The target was a protein of the DUF47 family from Pseudomonadota. Its binding site was a mostly helical surface on which hydrophobic side chains lay among charged and polar ones.

Target sequence: MSSSNLLPKRAEFFAFLAAHTDRIVAGANATSRLVNGLGNPAAAAETATLIEEVNSNATSADRIKDDFVQILYEAFTTPISRDLLHTLILDLDRVLAKLQTVADAVSMYGITEATSENRAMAALAVDACSRLNKAAIGMGDTKQKPEDVAKLCHEVADAATKAGQAMSAGVTRLFAKEGDDAATIHALKMNRFYFAQYSAIDACKRASRSIEEILLETA

Starting design, a 66-residue minibinder: DDDDDDDDDELDLEEVEDILLRKYEEASSDDDKEETLSYMRLLARFMRNPGSISSSDFREFLKKFR

Here is the predicted structure of the unmutated complex.
């Protein structure tokens, strides 16, 4: 419980952002383990546990977001634009929602094997989420230069570019050859899975742009 | 998307894929399954070669899911 909900300090907002992005990193790591375990019978028992882990992190992050938004609504003034802070926490929360969609797709579409592109995008999601976490921490660190935070944001955008390239390659390979009806249904399911993975990384890019807007306002 | 789209009625490609996959799983008759498969085959052909179907024909395909 904050002792100054009407006049919250900058450090309180950044502590919420760091805590929220800690949940994002945990969700990305669980999702990556889920994807990399596909096709391995020894890992099959862990699928449900990993899906539950992603969901638990999303639930925790949602509570952090609700508390953050409550402070924004109750505050008389805020040290950073309310609109920018609100947009950022919503963009961060969307990352976890997209990670949940990746995890849910495994069950929903019966995904039993990961392609090299699936594994590449899982690694890119971890990388992007880790850089968002470092950027959120860096915004609250008086020793961190704004340029170093901006560099992390650019690296998130680079990860999204690589994810788009991986998705394009995977989709091209999925549809390179006409197949029977079973192969057609499989290709459509895999296309949905690639897009879910891409969407999570693209959500990281959107959040990094919101961080850049805050950096511009506070420079 | 709001600024680049003059037709707000169009479904996302993602929505069409999701609808088709769900309809196939839930189909109760062979006729319904075959109808859904015909749309899935069309979508797969478009994904294989987008230039093989005109933009207007593809938009007409998507409108069937409004």

Every structure and every effect on binding described here was computed, not measured.

The starting binder met the target with two helices. From helix 1, Leu21 lay against target Tyr109, Leu188 and Lys189, and Tyr24 against target Ile185, while acidic side chains supplied polar contacts. From helix 2, Leu37, Met40 and Leu43 covered target Ile185 and Leu188, Arg41 paired with target Asp181, and Ala44, Met47 and Arg48 gathered around target Phe175. A script chose the mutations, and each mutant was built on and compared with the incumbent, the best design up to that point.

Binding to the target under D18R/F46W was predicted to improve. In binder helix 1, Asp18 had formed a hydrogen bond to target Tyr109. Arg18 gave this up and placed a positive charge near target Arg192, which would ordinarily be unfavorable. Position 46, in helix 2, made no steady target contact as either phenylalanine or tryptophan. The contacts did not explain the gain, and neither mutation could be credited alone. Both were carried forward.

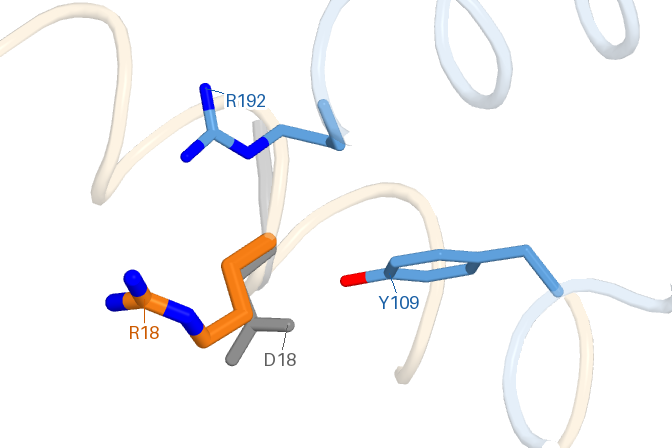
D18R beside target Tyr109 and Arg192, with the old side chain in gray, the new one in orange and target residues in blue. The close-ups each come from a single predicted structure, whose polar contacts are dashed; the text goes by what most predictions agree on, which may be fewer bonds.

With E17L in place, predicted binding fell. Glu17, in binder helix 1, had rested against target Leu188, Asn191 and Arg192 and formed a hydrogen bond to Asn191. Leucine still touched Leu188 and Arg192, but its side chain cannot form hydrogen bonds. Leaving the amide of Asn191 without a binder partner may have caused the decline. The incumbent was retained.

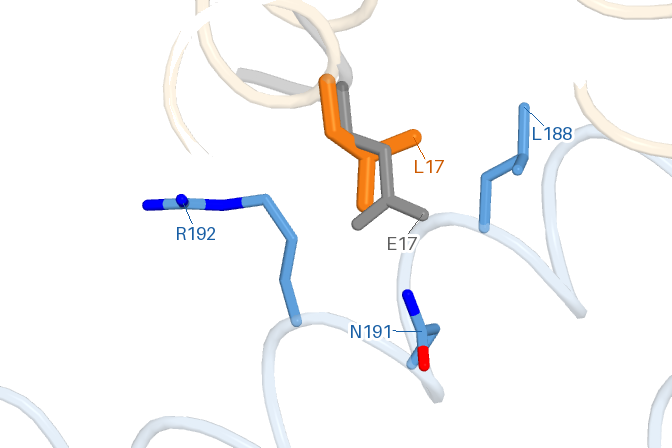
E17L with target Leu188, Asn191 and Arg192.

Carrying L21F/R48N, the modelled complex appeared less stable than that of the incumbent. Binder Phe21 touched the same target residues as leucine had, whereas Asn48, shorter than arginine and uncharged, kept target Phe175 but lost Glu178. Elsewhere, binder Glu14 lost target Phe195, and binder Glu17 lost both its contact with Leu188 and its hydrogen bond to Asn191. The bulkier ring may have displaced helix 1, although the effects of the two mutations could not be separated. Neither was kept.

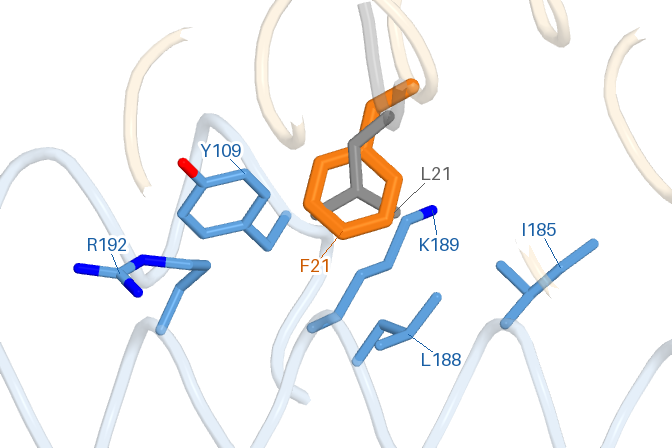
L21F among target Tyr109, Ile185, Leu188, Lys189 and Arg192.

The L21V/L37R mutant showed far poorer predicted binding. It could not be placed on the target with confidence, so its contacts were unknown. In the incumbent, Leu21 had reached target Tyr109, Leu188 and Lys189, and Leu37 had reached Asp181 and Ile185. Shortening one leucine and replacing the other with a charged residue plausibly weakened the hydrophobic anchoring of both helices at once. The pair was discarded.

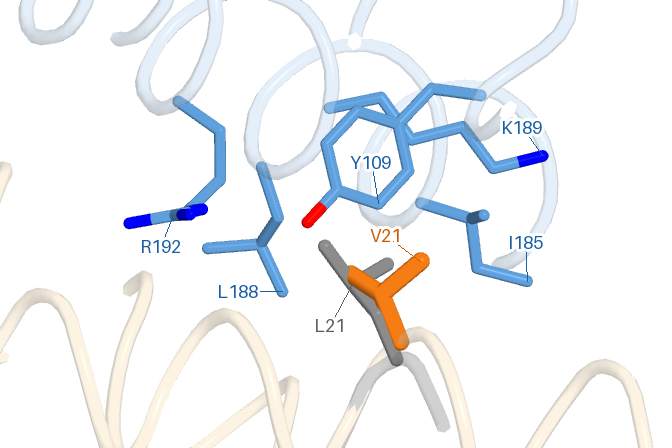
L21V with target Tyr109, Ile185, Leu188, Lys189 and Arg192.

The prediction marked Y24L/M40V as probably a much worse binder. Binder Leu24 still met target Ile185, as the tyrosine had, and Val40 kept the methionine's contact with target Leu188 while adding Thr184. Binder Arg48 also gained a hydrogen bond to the backbone of target Phe175. These contacts did not account for so large a loss, though the two smaller side chains may have filled the interface less completely. The incumbent stood.

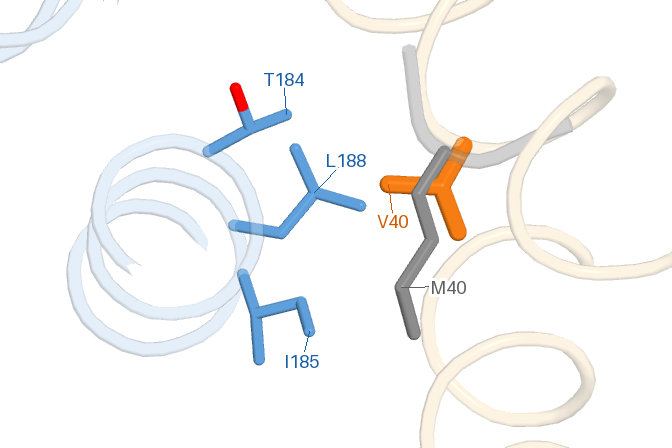
M40V beside target Thr184, Ile185 and Leu188.

Under E14Q, computed binding to the target improved. Glu14, in binder helix 1, had formed a salt bridge with target Arg192 and leaned against Phe195. Gln14 preserved the Phe195 contact and formed hydrogen bonds to Arg192 through both side chain and backbone. On helix 2, binder Arg48 gained a salt bridge with target Glu178. A neutral amide of the same length thus seemed to suit this position better than a carboxylate, perhaps because it can both donate and accept hydrogen bonds. This mutant became the incumbent.

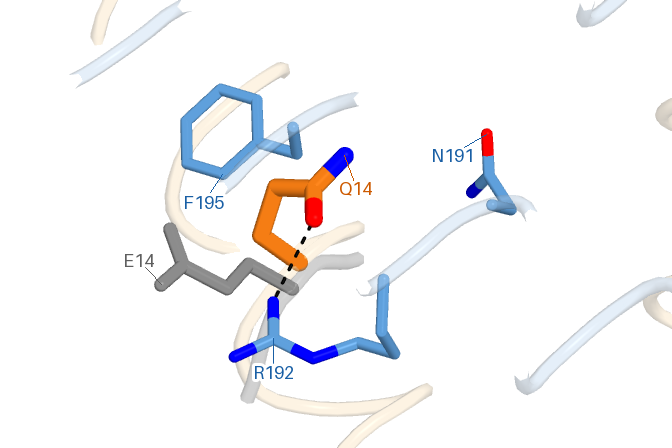
E14Q with target Asn191, Arg192 and Phe195.

With L37R/M47F in helix 2, modelled binding declined. Binder Arg37 formed a salt bridge with target Asp181 but lost the leucine's contact with Ile185, and binder Glu34 came close to the like-charged Asp181. Where binder Met47 had touched only target Phe175, Phe47 also reached Val171, Leu188 and Asn191, while the salt bridge between binder Arg48 and target Glu178 disappeared. The added contacts apparently did not offset the losses, and the mutant was set aside.

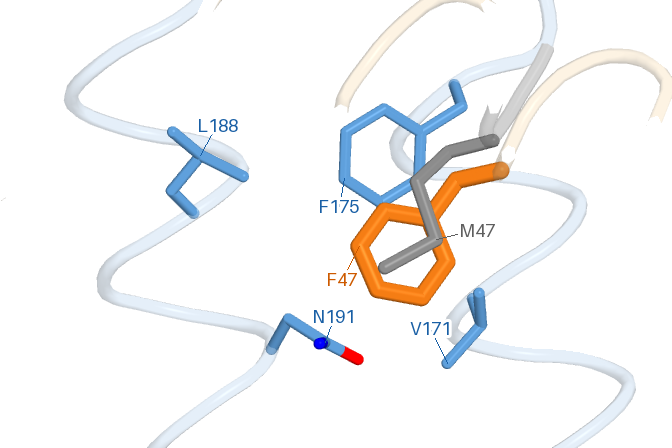
M47F among target Val171, Phe175, Leu188 and Asn191.

The complex carrying Y24D/R41L was predicted to be far less stable than that of the incumbent. No reliable bound arrangement emerged. Binder Tyr24 had covered target Ile185, a nonpolar neighbor poorly suited to aspartate, and binder Arg41 had made a salt bridge with target Asp181 that leucine cannot form. Either change, or both, could have undone the interface. Neither was carried forward.

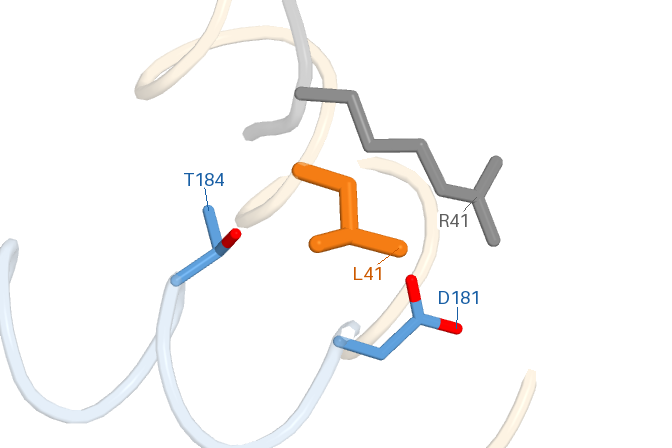
R41L with target Asp181 and Thr184.

The D30E/M47F mutant showed essentially unchanged binding in the prediction. Binder position 30, in helix 2, had no lasting target contact before or after. Phe47 again extended the methionine's contact with target Phe175 to Val171, Leu188 and Asn191, and binder Arg48 again lost its salt bridge with target Glu178. The aromatic ring seemed to be tolerated without net benefit, possibly because the added packing and the lost charge pair cancelled. The incumbent remained.

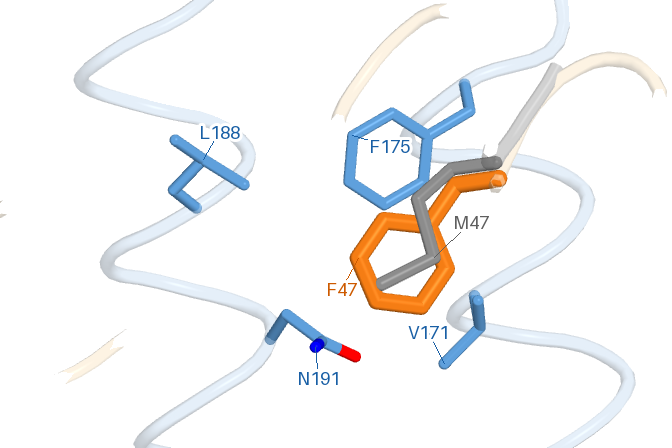
M47F beside target Val171, Phe175, Leu188 and Asn191.

L37R on its own was computed to be a probably worse binder. As before, binder Arg37 traded the leucine's contact with target Ile185 for a salt bridge with Asp181, and binder Glu34 approached that same aspartate. Binder Met40 picked up contact with Ile185, but this did not rescue the design. The result suggested that nonpolar cover of Ile185 from position 37 was worth more than another charge partner for Asp181, which binder Arg41 already engaged. It also pointed to L37R as the likely liability in L37R/M47F. Leu37 was retained.

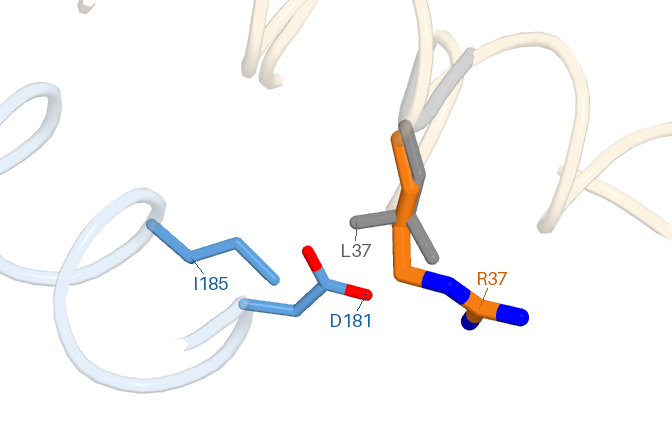
L37R with target Asp181 and Ile185.

Predicted binding under E10F was preserved. Glu10, in binder helix 1, had only grazed target Phe195, and Phe10 made no persistent contact with the target. The position probably lay too far toward the edge of the site for an aromatic ring to find a partner. The mutation was not adopted.

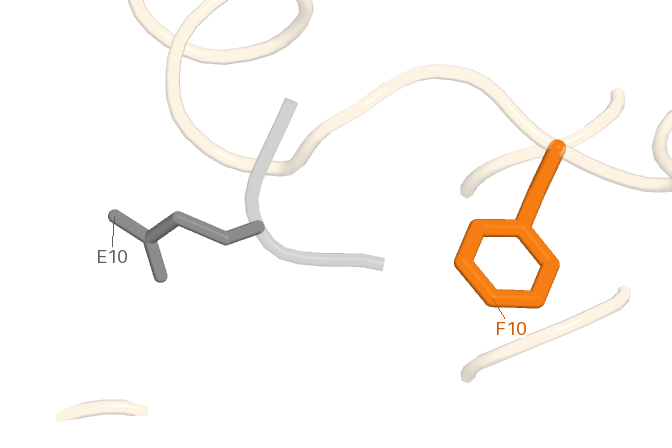
E10F, with the old binder superimposed on the new pose and no target residue near enough to be drawn.

With E25Y/L37V in place, expected binding fell steeply. Binder Glu25 had paired with target Lys189 in the starting design but had no steady contact in the incumbent, and Tyr25 formed a hydrogen bond to that lysine. Binder Val37 kept target Asp181 but no longer reached Ile185. Binder Glu34 again neared Asp181, and binder Arg48 lost its salt bridge with target Glu178. The loss of Ile185 echoed L37R and suggested that valine was too short, although a cost from Tyr25 could not be excluded. Both mutations were dropped.

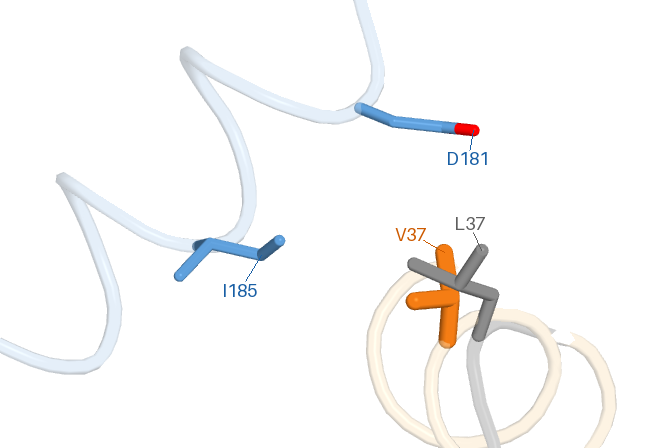
L37V beside target Asp181 and Ile185.

Carrying D6P/E17A, the computed complex appeared more stable than that of the incumbent. Binder position 6, early in helix 1, made no steady target contact in either form. Ala17 kept only target Arg192, giving up the glutamate's contact with Leu188 and its hydrogen bond to Asn191, and the salt bridge from binder Arg48 to target Glu178 was lost. However, binder Gln14 now formed a hydrogen bond to Asn191. This handover may explain the contrast with E17L, which was made before Gln14 was present and offered Asn191 no replacement. A contribution from Pro6 remained possible, and both mutations entered the incumbent.

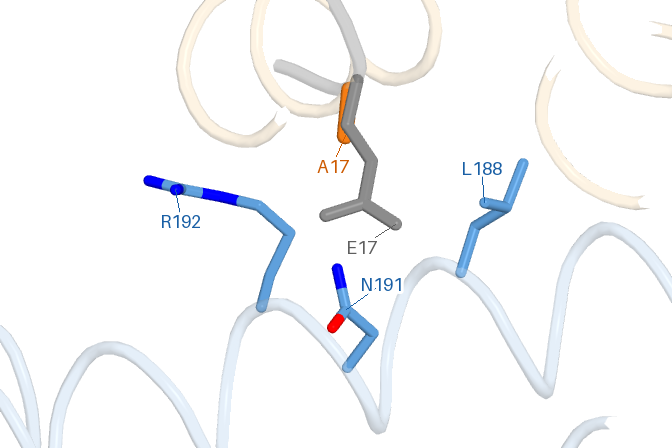
E17A with target Leu188, Asn191 and Arg192.

The Q14D/L43I mutant showed much poorer modelled binding. Binder Asp14 formed a salt bridge with target Arg192 and kept both the backbone hydrogen bond to it and the contact with Phe195, but lost the glutamine's hydrogen bond to Asn191. In helix 2, binder Ile43 touched target Leu188 as leucine had. An unpartnered Asn191 was again a plausible cause, though the β-branched isoleucine might also have fitted its helix less well. The incumbent was kept.

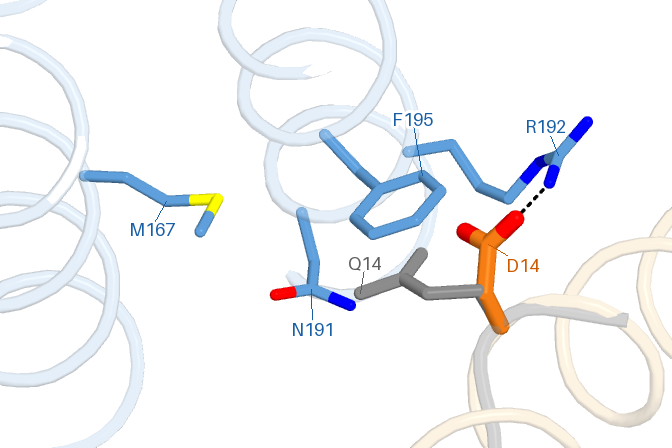
Q14D among target Met167, Asn191, Arg192 and Phe195.

D5S/Y39Q was, by prediction, probably a better binder. Neither binder position 5, in a loop, nor position 39, in helix 2, held a steady target contact before or after mutation. The only new contact arose elsewhere, between binder Met47 and target Asn191. The gain may therefore have been indirect, and the contacts did not establish its cause. Both mutations were carried forward.

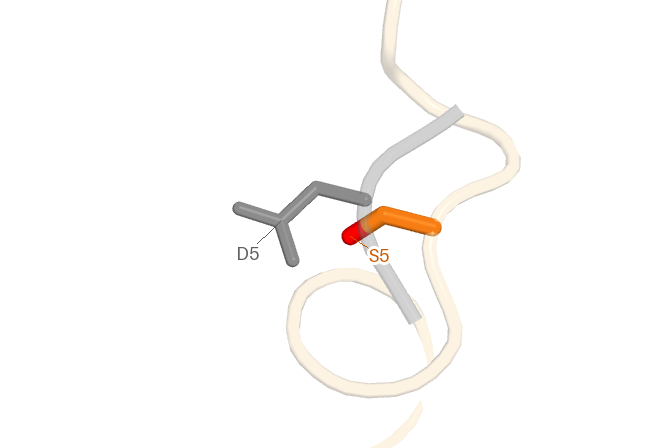
D5S, with no target residue near enough to be drawn.

This mutant was the best design overall. It differed from the start by D5S/D6P/E14Q/E17A/D18R/Y39Q/F46W and was predicted to bind far better, with a confidently modelled interface. Of these mutations, only E14Q had been tested alone.

Final design: DDDDSPDDDELDLQEVARILLRKYEEASSDDDKEETLSQMRLLARWMRNPGSISSSDFREFLKKFR

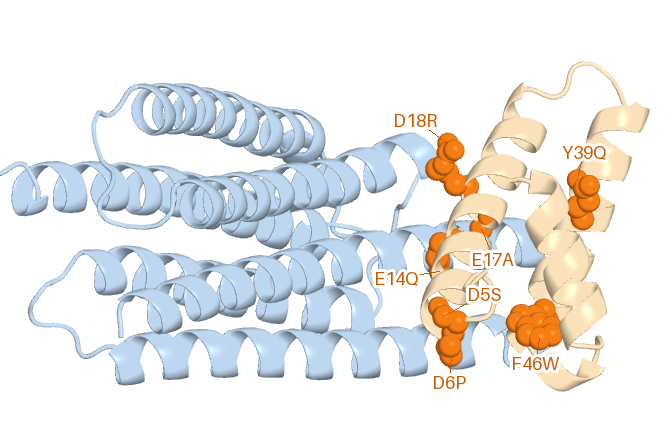
The final complex, with the target in pale blue, the binder in pale orange and side chains that differ from the start as orange spheres.

The predictions favored a binder that covered target Ile185, Leu188 and Phe175 with a largely nonpolar face spanning two helices. On the binder, this meant leucine at 21 and 37, supported by Tyr24, Met40, Leu43 and Ala44, with either methionine or phenylalanine tolerated at 47. Binder Arg41 and Arg48 bordered this face and met target Asp181 and Glu178, although neither arginine was varied alone. At the polar patch formed by target Asn191 and Arg192, the favored arrangement was a neutral glutamine at binder position 14, hydrogen-bonded to both, beside a small alanine at 17.

The predictions disfavored arginine at binder position 37 and, more generally, mutants that withdrew that position from target Ile185 or left target Asn191 without a hydrogen bond. Double mutants that altered binder position 21, 24, 40, 41, 43 or 48 also fared worse, which argued for caution at each without isolating any. New salt bridges and larger aromatic rings did not reliably help, and the modelled interface appeared to depend more on well-fitted hydrophobic side chains and satisfied polar groups.